Antibody variants against a clostridial DUF4911 protein

The starting design is an antibody Fv that sits against helices and adjoining loops of a DUF4911 domain-containing protein from Clostridia. All structures and effects on binding described here come from computational prediction, and none has been measured.

Target sequence, possibly one domain of the protein: MSYIINLRVNPKDISFINKIFEAYNGLALVTTIDSKLGLIKVNATPQTVYDVKEILQNLPKQIEFL

Starting design: VH: QVQLVQSGSELKKPGASVKVSCKASGYTESLKYVNWVRQAPGQGLEWMGWIYSVVNKSTYAQGFTGRFVFSLDTSVSTAYLQISSLKAEDTAVYYCARAVLAIQGLQIVFREFRVWGQGTTVTVSS VL: DIQMTQSPSTLSASVGDRVTITCRASQSIDSNLAWYQQKPGKAPKLLIYKASTLQSGVPSRFSGSGSGTEFTLTISSLQPDDFATYYCQQYYTSRSTFGQGTKLEIK

Predicted structure:
């Protein structure tokens, strides 16, 4: 089972989102799919997926869940 | 329905230890983080700190860095507060609470406390 | 740590009154503030978060305002159920703090 969260964000915010999940290793891995379109995927685990979604939903950034 | 259910009242002598439990139920996922709050008789709410087991971090408020230990067992969705070397001034109601998990400035921030346990009264007397 | 000071400590009022409770932060916390109601023997209940957002199920007579360092909780027309102690809480940093509380008593 995949716990992948697909997002569209402002391209300028990709590095911020990367830094969050780099600072807290074990929550999720961020992969950039298309940097110009702001398409990223956030690979969580069964143990982290709800925490990761909660963090993303409360960020002070415009985030579209796809 | 999402609930935090705490263990029952404790009557202890000075020098003893106590372990308060806080079990989550009604969640679709196991408990990963909680905040602890103390309220001494007739006093206000006092934030004690939090534990977030997934990232192996705990933060203790000033005054709670010694005899107070948070732990969390995700396999049974239960958080614990252990108080060692109990003193009379530890007499209080102890609450667990689940806050909104957020990140602000690359720091973990627990926002408003949406779900509270019913509280556990610990009484320490000779 | 950021200190939160509530005023007044005790407030006496009658059913139907409009009351205001204030909370002051020792530094700017933007809008990172919640209000709680607590009745004797019960756990606190969330009323307002983000300074002014009403929690689901809370009566509309409750409102919050403010940002920065000064915040208010207002009850537009007191009901018997509103006699309780009220606490503000800042969550601007990873180290939260509560105000000392305001006890709202029946006159």
């Amino acid at each position: 089972m995949s716990y992948i969260i697909n997002l569209r964000v402002n391209p300028k915010d990709i590095s911020f989102i990367n830094k969050i999940f780099e600072a807290y290793n074990g929550l999720a891995l961020v992969t950039t799919i298309d940097s110009k379109l702001g398409l990223i995927k956030v690979n969580a685990t069964p143990q982290t997926v709800y925490d990761v979604k909660e963090i993303l939903q409360n960020l002070p950034k415009q985030i579209e869940f796809l | 329905q999402v609930q935090l259910v705490q263990s029952g009242s404790e009557l202890k002598k000075p020098g003893a230890s106590v372990k308060v439990s806080c079990k989550a139920s009604g969640y679709t996922e196991s408990l990963k983080y909680v905040n602890w709050v103390r309220q001494a008789p007739g006093q206000g709410l006092e934030w004690m700190g939090w534990i977030y087991s997934v990232v192996n971090k705990s933060t203790y408020a000033q005054g709670f860095t010694g005899r107070f230990v948070f732990s969390l067992d995700t396999s049974v969705s239960t958080a614990y507060l252990q108080i060692s070397s109990l003193k009379a001034e530890d007499t209080a109601v102890y609450y667990c609470a689940r806050a909104v998990l957020a990140i602000q400035g690359l720091q973990i921030v627990f926002r408003e406390f949406r779900v509270w346990g019913q509280g556990t009264t610990v009484t320490v007397s000779s | 740590d950021i200190q939160m000071t509530q005023s007044p400590s005790t407030l006496s009022a009658s059913v139907g009154d409009r009351v205001t409770i204030t909370c002051r932060a020792s530094q700017s916390i933007d809008s990172n503030l919640a209000w709680y109601q607590q009745k004797p023997g019960k756990a606190p209940k969330l009323l307002i978060y983000k300074a002014s957002t009403l929690q689901s199920g809370v009566p509309s007579r409750f409102s919050g305002s403010g940002s920065g360092t000064e915040f208010t909780l207002t009850i537009s027309s007191l009901q018997p159920d509103d006699f309780a102690t009220y606490y503000c809480q800042q969550y601007y940093t990873s180290r939260s703090t509560f105000g000392q509380g305001t006890k709202l008593e029946i006159k």

Numbering is sequential along each chain, and every mutation is in the heavy chain, whose loops form the interface. In CDR-H3, Leu101 lies against target Asp51, Glu54 and Ile55, with a backbone hydrogen bond to Glu54. Heavy-chain Ile103, Leu106 and Ile108 gather around target Ile20 and Tyr24, while Arg111 reaches the backbone of target Asn58. From CDR-H1 and CDR-H2, Tyr33 and Tyr52 hydrogen-bond to target Glu54 and Asp51, respectively. Each variant is compared with its parent, the best design up to that point.

1. E29Y/K32R raises predicted affinity. Heavy-chain Glu29 rests on target Tyr50, but with its negative charge close to target Asp51. Tyrosine keeps the packing without that charge. Heavy-chain Arg32 gives up the lysine's contacts with target Gln47 and forms a salt bridge with Asp51. Both changes suit an acidic patch, though their contributions cannot be separated. This variant becomes the parent.

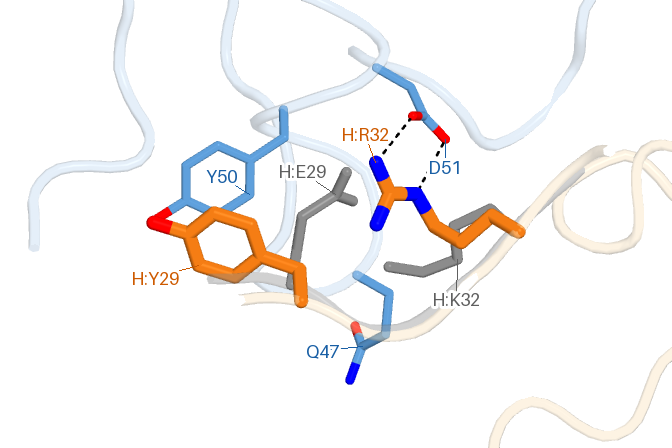
Heavy-chain E29Y/K32R beside target Gln47, Tyr50 and Asp51, with old side chains in gray, new ones in orange and target residues in blue. Each close-up shows one of several predicted models, with close polar atoms joined by dashes; the text follows the consensus of the predictions, so the two can differ.

2. According to the prediction, the L101H variant binds far worse than the parent. It has no reliable pose, so the new contacts cannot be read. My inference is that a rigid, polar ring is a poor substitute for leucine against target Ile55 and the side chains of Asp51 and Glu54.

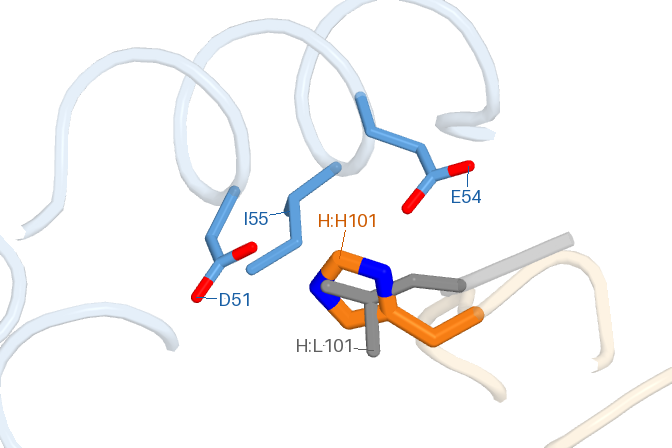
Heavy-chain L101H with target Asp51, Glu54 and Ile55.

3. Per the model, L101M probably impairs recognition severely. Methionine keeps the backbone bond to target Glu54 and touches Asp51 and Ile55, but no longer packs against Glu54. Its neighbors shift too: heavy-chain Ile103 trades target Tyr24 for Leu59, and Leu106 trades target Ile20 for Phe16. Hydrophobicity alone seems insufficient, and leucine's branched shape may help seat the loop.

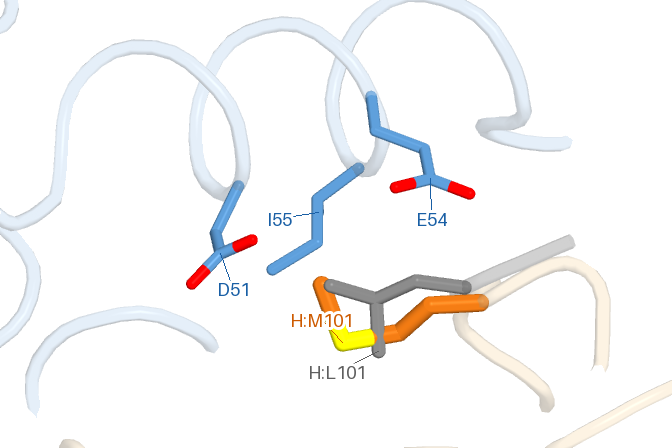
Heavy-chain L101M with target Asp51, Glu54 and Ile55.

4. In the I108V/R111E variant, the modelled association is much weaker than in the parent. Valine retains the isoleucine's packing and backbone bond with target Tyr24, but heavy-chain Leu106 loses its own bond to that residue. Glu111 loses the arginine's hold on target Asn58 and finds no stable partner. Adding an acid near an acidic helix may be costly, although either mutation could be responsible.

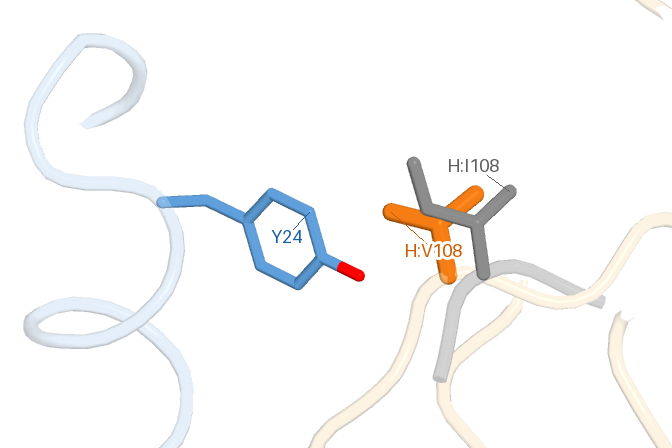
Heavy-chain I108V with target Tyr24.

5. Y29L/L101N sharply lowers predicted affinity. Heavy-chain Leu29 still rests on target Tyr50. Asn101 keeps its contacts with target Glu54 and Ile55, leaves Asp51 and gains a hydrogen bond to Tyr24. That new bond may not repay the cost of burying a polar amide, but the loss of the ring at 29 could also contribute.

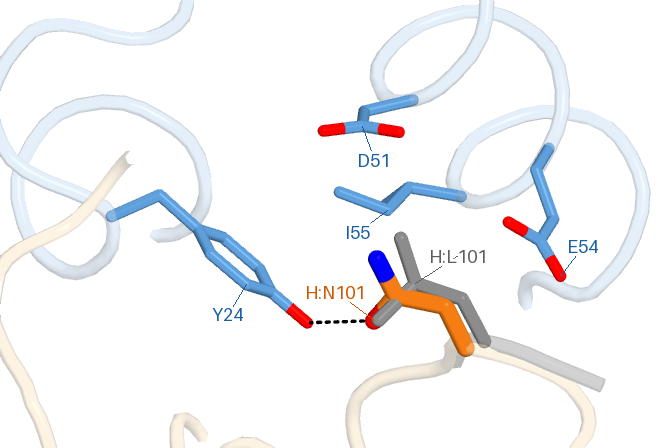
Heavy-chain L101N with target Tyr24, Asp51, Glu54 and Ile55.

6. The I108L variant is predicted to bind worse than the parent. Both isomers lie against target Tyr24 and bond to it through the backbone, so the contacts do not explain the loss. Isoleucine's branching close to the backbone may suit the loop better.

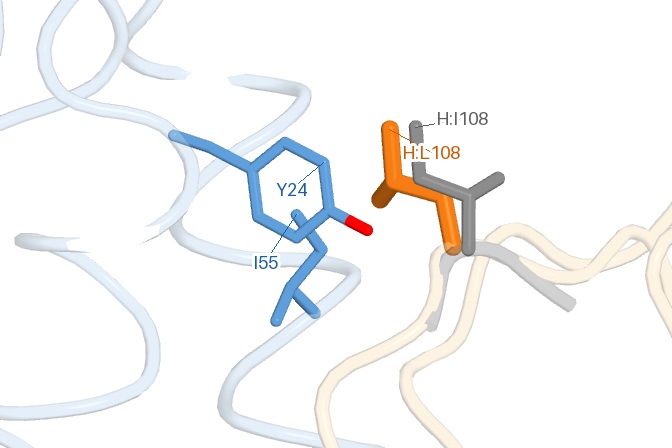
Heavy-chain I108L with target Tyr24 and Ile55.

7. The model suggests that V54G enhances recognition. Heavy-chain Val54 only grazes target Leu27, Thr48 and Asp51, and glycine keeps just the faint contact with Leu27. The gain appears nearby, where heavy-chain Arg32 now packs against target Gln47 and hydrogen-bonds to its backbone. Removing the side chain plausibly makes room for this. The variant becomes the parent.

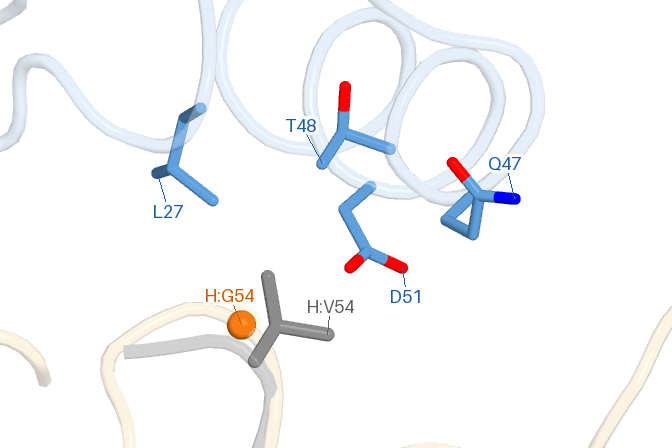
Heavy-chain V54G with target Leu27, Gln47, Thr48 and Asp51.

8. With Q107G, the computed interaction is far weaker than the parent's. Glutamine and glycine alike only brush target Tyr24, leaving no lost contact to blame. A glycine between heavy-chain Leu106 and Ile108 may make this stretch too flexible to present them well.

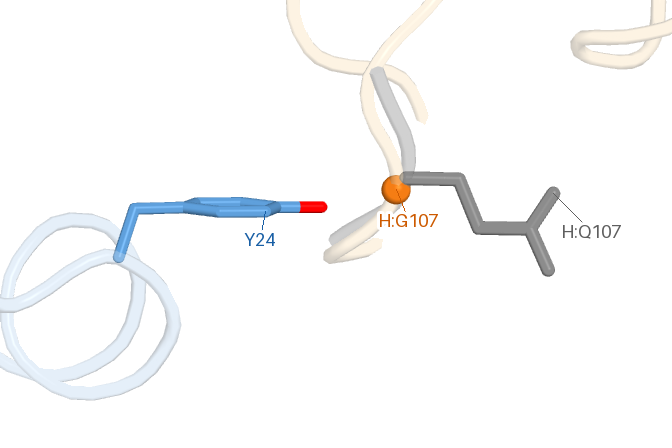
Heavy-chain Q107G with target Tyr24.

9. V100M/I103L brings a large drop in predicted affinity, and the variant cannot be placed with confidence. In the parent, heavy-chain Val100 is marginal to target Glu54 and Asn58, whereas Ile103 fits among target Ile20, Tyr24 and Ile55. Reshaping that hydrophobic contact could be the problem, as could accommodating the longer methionine.

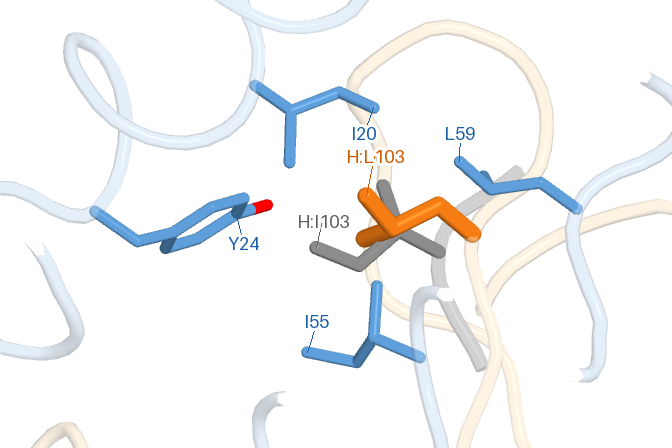
Heavy-chain I103L with target Ile20, Tyr24, Ile55 and Leu59.

10. The prediction has Y29E/L101P binding far worse than the parent, without a dependable pose. Glutamate restores the negative charge that originally lay near target Asp51. Proline lacks an amide hydrogen and constrains the backbone just where heavy-chain Leu101 bonds to target Glu54. Both are plausible liabilities.

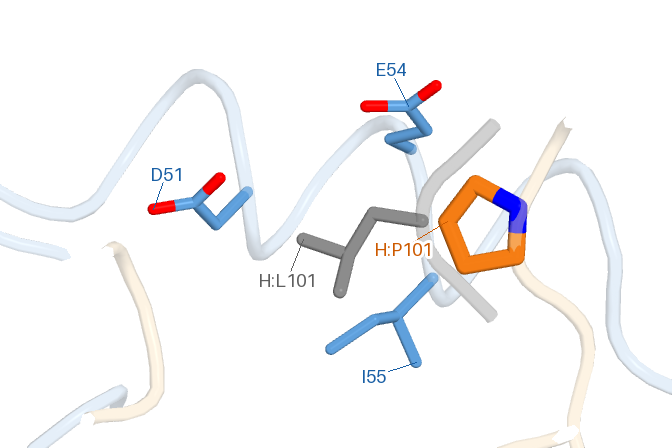
Heavy-chain L101P with target Asp51, Glu54 and Ile55.

11. G54Y probably damages recognition badly, according to the model. Where glycine hardly meets the target, tyrosine packs against target Gln47 and bonds to its backbone. These are the very contacts that heavy-chain Arg32 now loses, so the ring appears to displace a better partner. Taken with the valine result, this argues for leaving the space open.

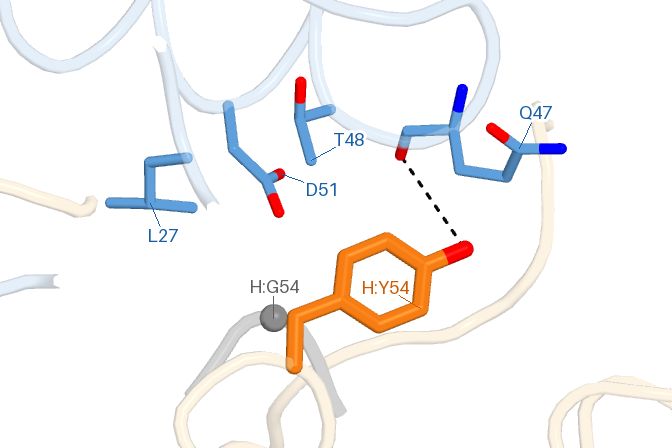
Heavy-chain G54Y with target Leu27, Gln47, Thr48 and Asp51.

12. In Y52F/L101P, the predicted attachment is much weaker than in the parent, and no trustworthy pose emerges. Phenylalanine lacks the hydroxyl that heavy-chain Tyr52 offers to target Asp51. With proline again replacing Leu101, however, the value of that hydroxyl cannot be judged separately.

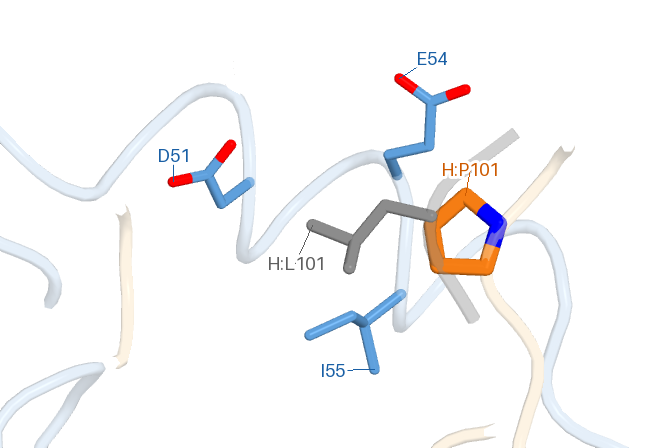
Heavy-chain L101P with target Asp51, Glu54 and Ile55.

13. L101F/A102H cuts predicted affinity steeply and leaves the pose uncertain. Heavy-chain Leu101 already lies snugly against the target helix, and Ala102 just reaches target Asn58. Adjacent rings may be more than this part of the loop can accommodate.

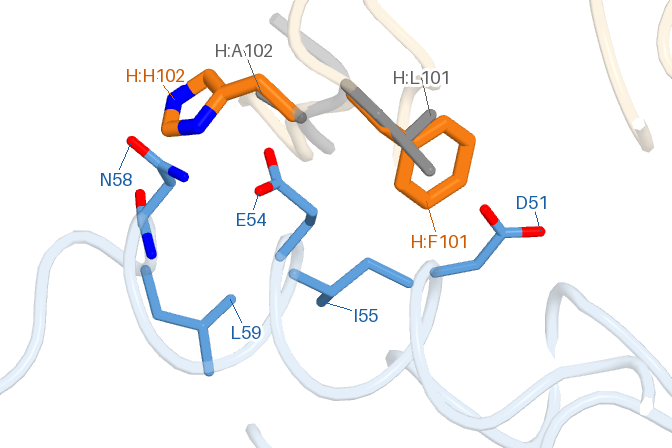
Heavy-chain L101F/A102H with target Asp51, Glu54, Ile55, Asn58 and Leu59.

14. The L101K/R111N variant is expected to bind far worse than the parent, and its placement is unresolved. Lysine might seem a match for target Asp51 and Glu54, but it also brings charge to a position that covers Ile55. The short asparagine may also miss the hydrogen bond from heavy-chain Arg111 to target Asn58.

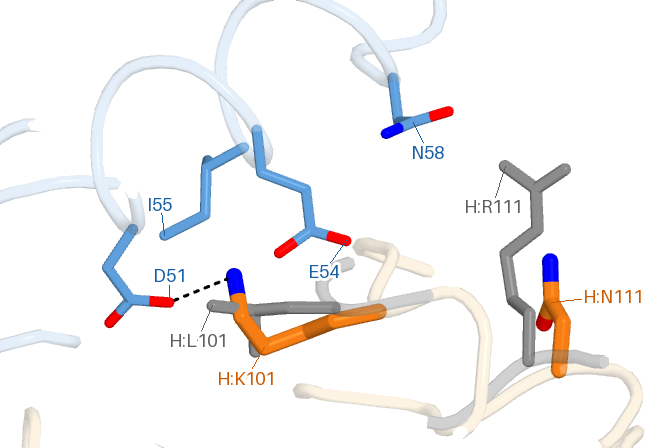
Heavy-chain L101K/R111N with target Asp51, Glu54, Ile55 and Asn58.

15. Per the model, Y29K/L101F probably impairs recognition heavily. Heavy-chain Lys29 fails to keep the tyrosine's contact with target Tyr50. Phe101 loses the backbone bond to target Glu54 and moves from Asp51 toward Asn58. Heavy-chain Arg32 loses its packing on target Gln47 and Asp51, while Ile103 gains target Leu59 and Pro60. The antibody seems to slide along the helix, though neither mutation can be singled out.

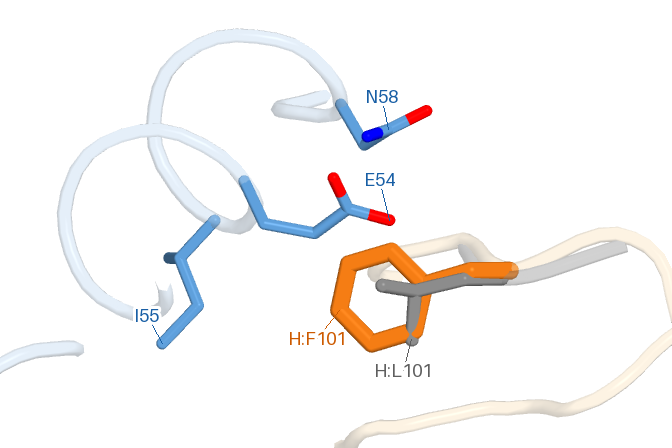
Heavy-chain L101F with target Glu54, Ile55 and Asn58, the old binder superposed on the new pose.

16. In the A99G/R111L variant, the modelled interaction is stronger than in the parent. Heavy-chain Leu111 packs against target Asn58 in place of the arginine's hydrogen bond. Position 99 remains peripheral to target Glu54, but heavy-chain Val100 now packs against that residue. The base of the loop may settle closer, through either mutation or both. This variant becomes the parent.

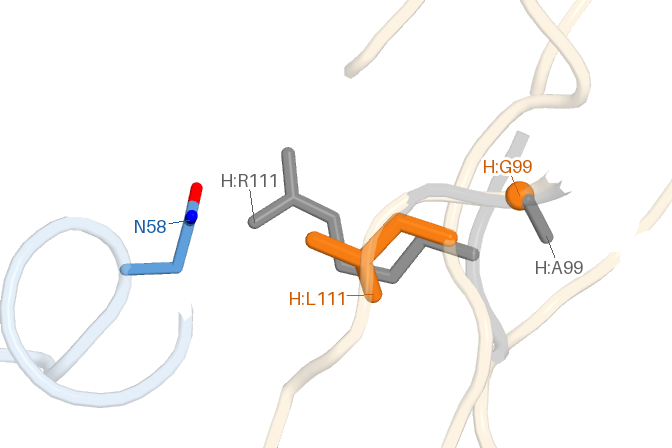
Heavy-chain A99G/R111L with target Asn58.

17. L101Y/I108W greatly reduces predicted affinity and yields no credible pose. Large aromatics replace heavy-chain Leu101, against the target helix, and Ile108, against target Tyr24. Crowding is a reasonable guess, though both positions have also proved sensitive to subtler changes.

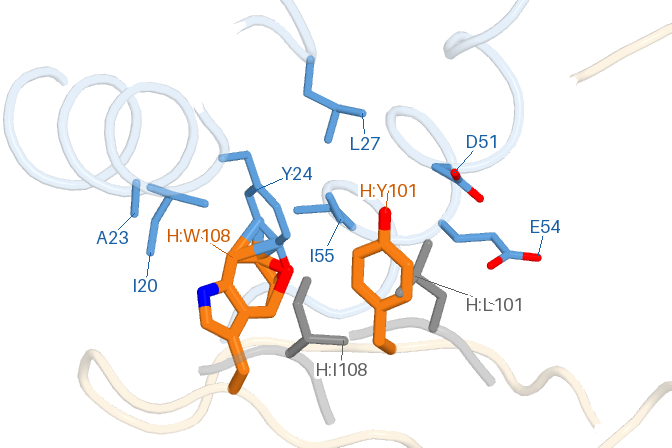
Heavy-chain L101Y/I108W with target Ile20, Ala23, Tyr24, Leu27, Asp51, Glu54 and Ile55.

18. According to the prediction, T28N/L111F binds about as well as the parent. Heavy-chain Asn28 loses the threonine's glancing contact with target Tyr50, and Phe111 engages target Asn58 less than leucine does. Heavy-chain Val55 meanwhile picks up target Leu27. These edge positions appear tolerant, or the effects cancel, and the parent is retained.

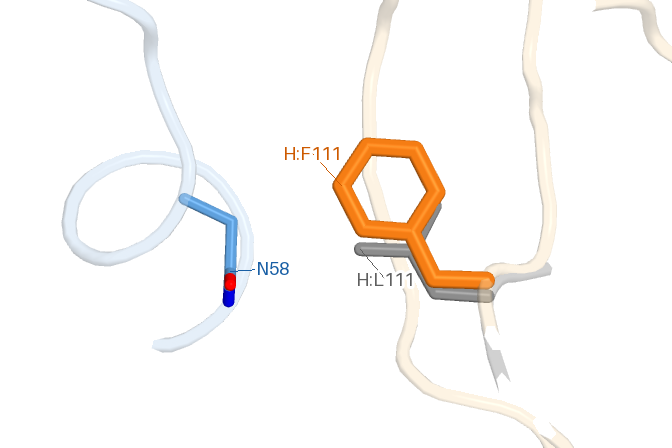
Heavy-chain L111F with target Asn58.

The best design is variant 16, carrying heavy-chain E29Y/K32R/V54G/A99G/R111L. It is predicted to bind far better than the starting design, through a confidently modelled interface that also includes a salt bridge from heavy-chain Arg98 to target Glu54.

Final design: VH: QVQLVQSGSELKKPGASVKVSCKASGYTYSLRYVNWVRQAPGQGLEWMGWIYSGVNKSTYAQGFTGRFVFSLDTSVSTAYLQISSLKAEDTAVYYCARGVLAIQGLQIVFLEFRVWGQGTTVTVSS VL: DIQMTQSPSTLSASVGDRVTITCRASQSIDSNLAWYQQKPGKAPKLLIYKASTLQSGVPSRFSGSGSGTEFTLTISSLQPDDFATYYCQQYYTSRSTFGQGTKLEIK

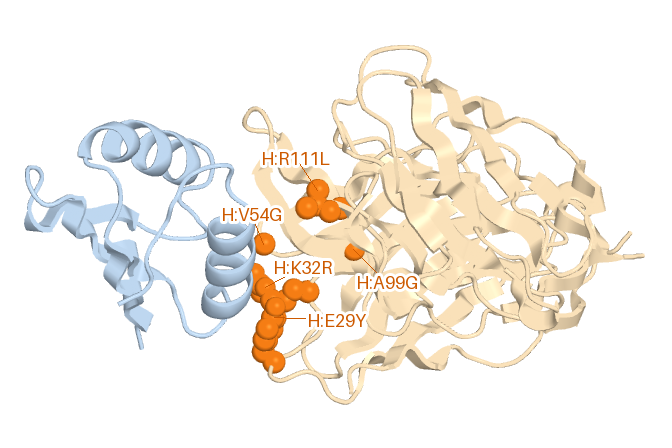
The whole final complex, with the target in pale blue, the antibody in pale orange and side chains that differ from the start as orange spheres.

The predictions favor a binder that covers the target's Ile20, Tyr24 and Ile55 with closely fitting aliphatic side chains: heavy-chain Leu101, Ile103, Leu106 and Ile108. Leu101 looks especially demanding, since every variant replacing it is predicted to bind far worse, and even an isomer at 108 carries a cost.

Around that core, the favored designs meet target Asp51 and Glu54 with positive charges and hydrogen-bond donors, namely heavy-chain Arg32, Arg98, Tyr33 and Tyr52. They place an uncharged ring at heavy-chain 29 against target Tyr50, leave room near target Gln47 with glycine at heavy-chain 54, and pair heavy-chain Gly99 with a hydrophobic residue at 111 beside target Asn58. The predictions disfavor bulk at heavy-chain 54, glycine at 107 and reshaping of the CDR-H3 core. Less directly, they also argue against acidic side chains near the target's acidic helix.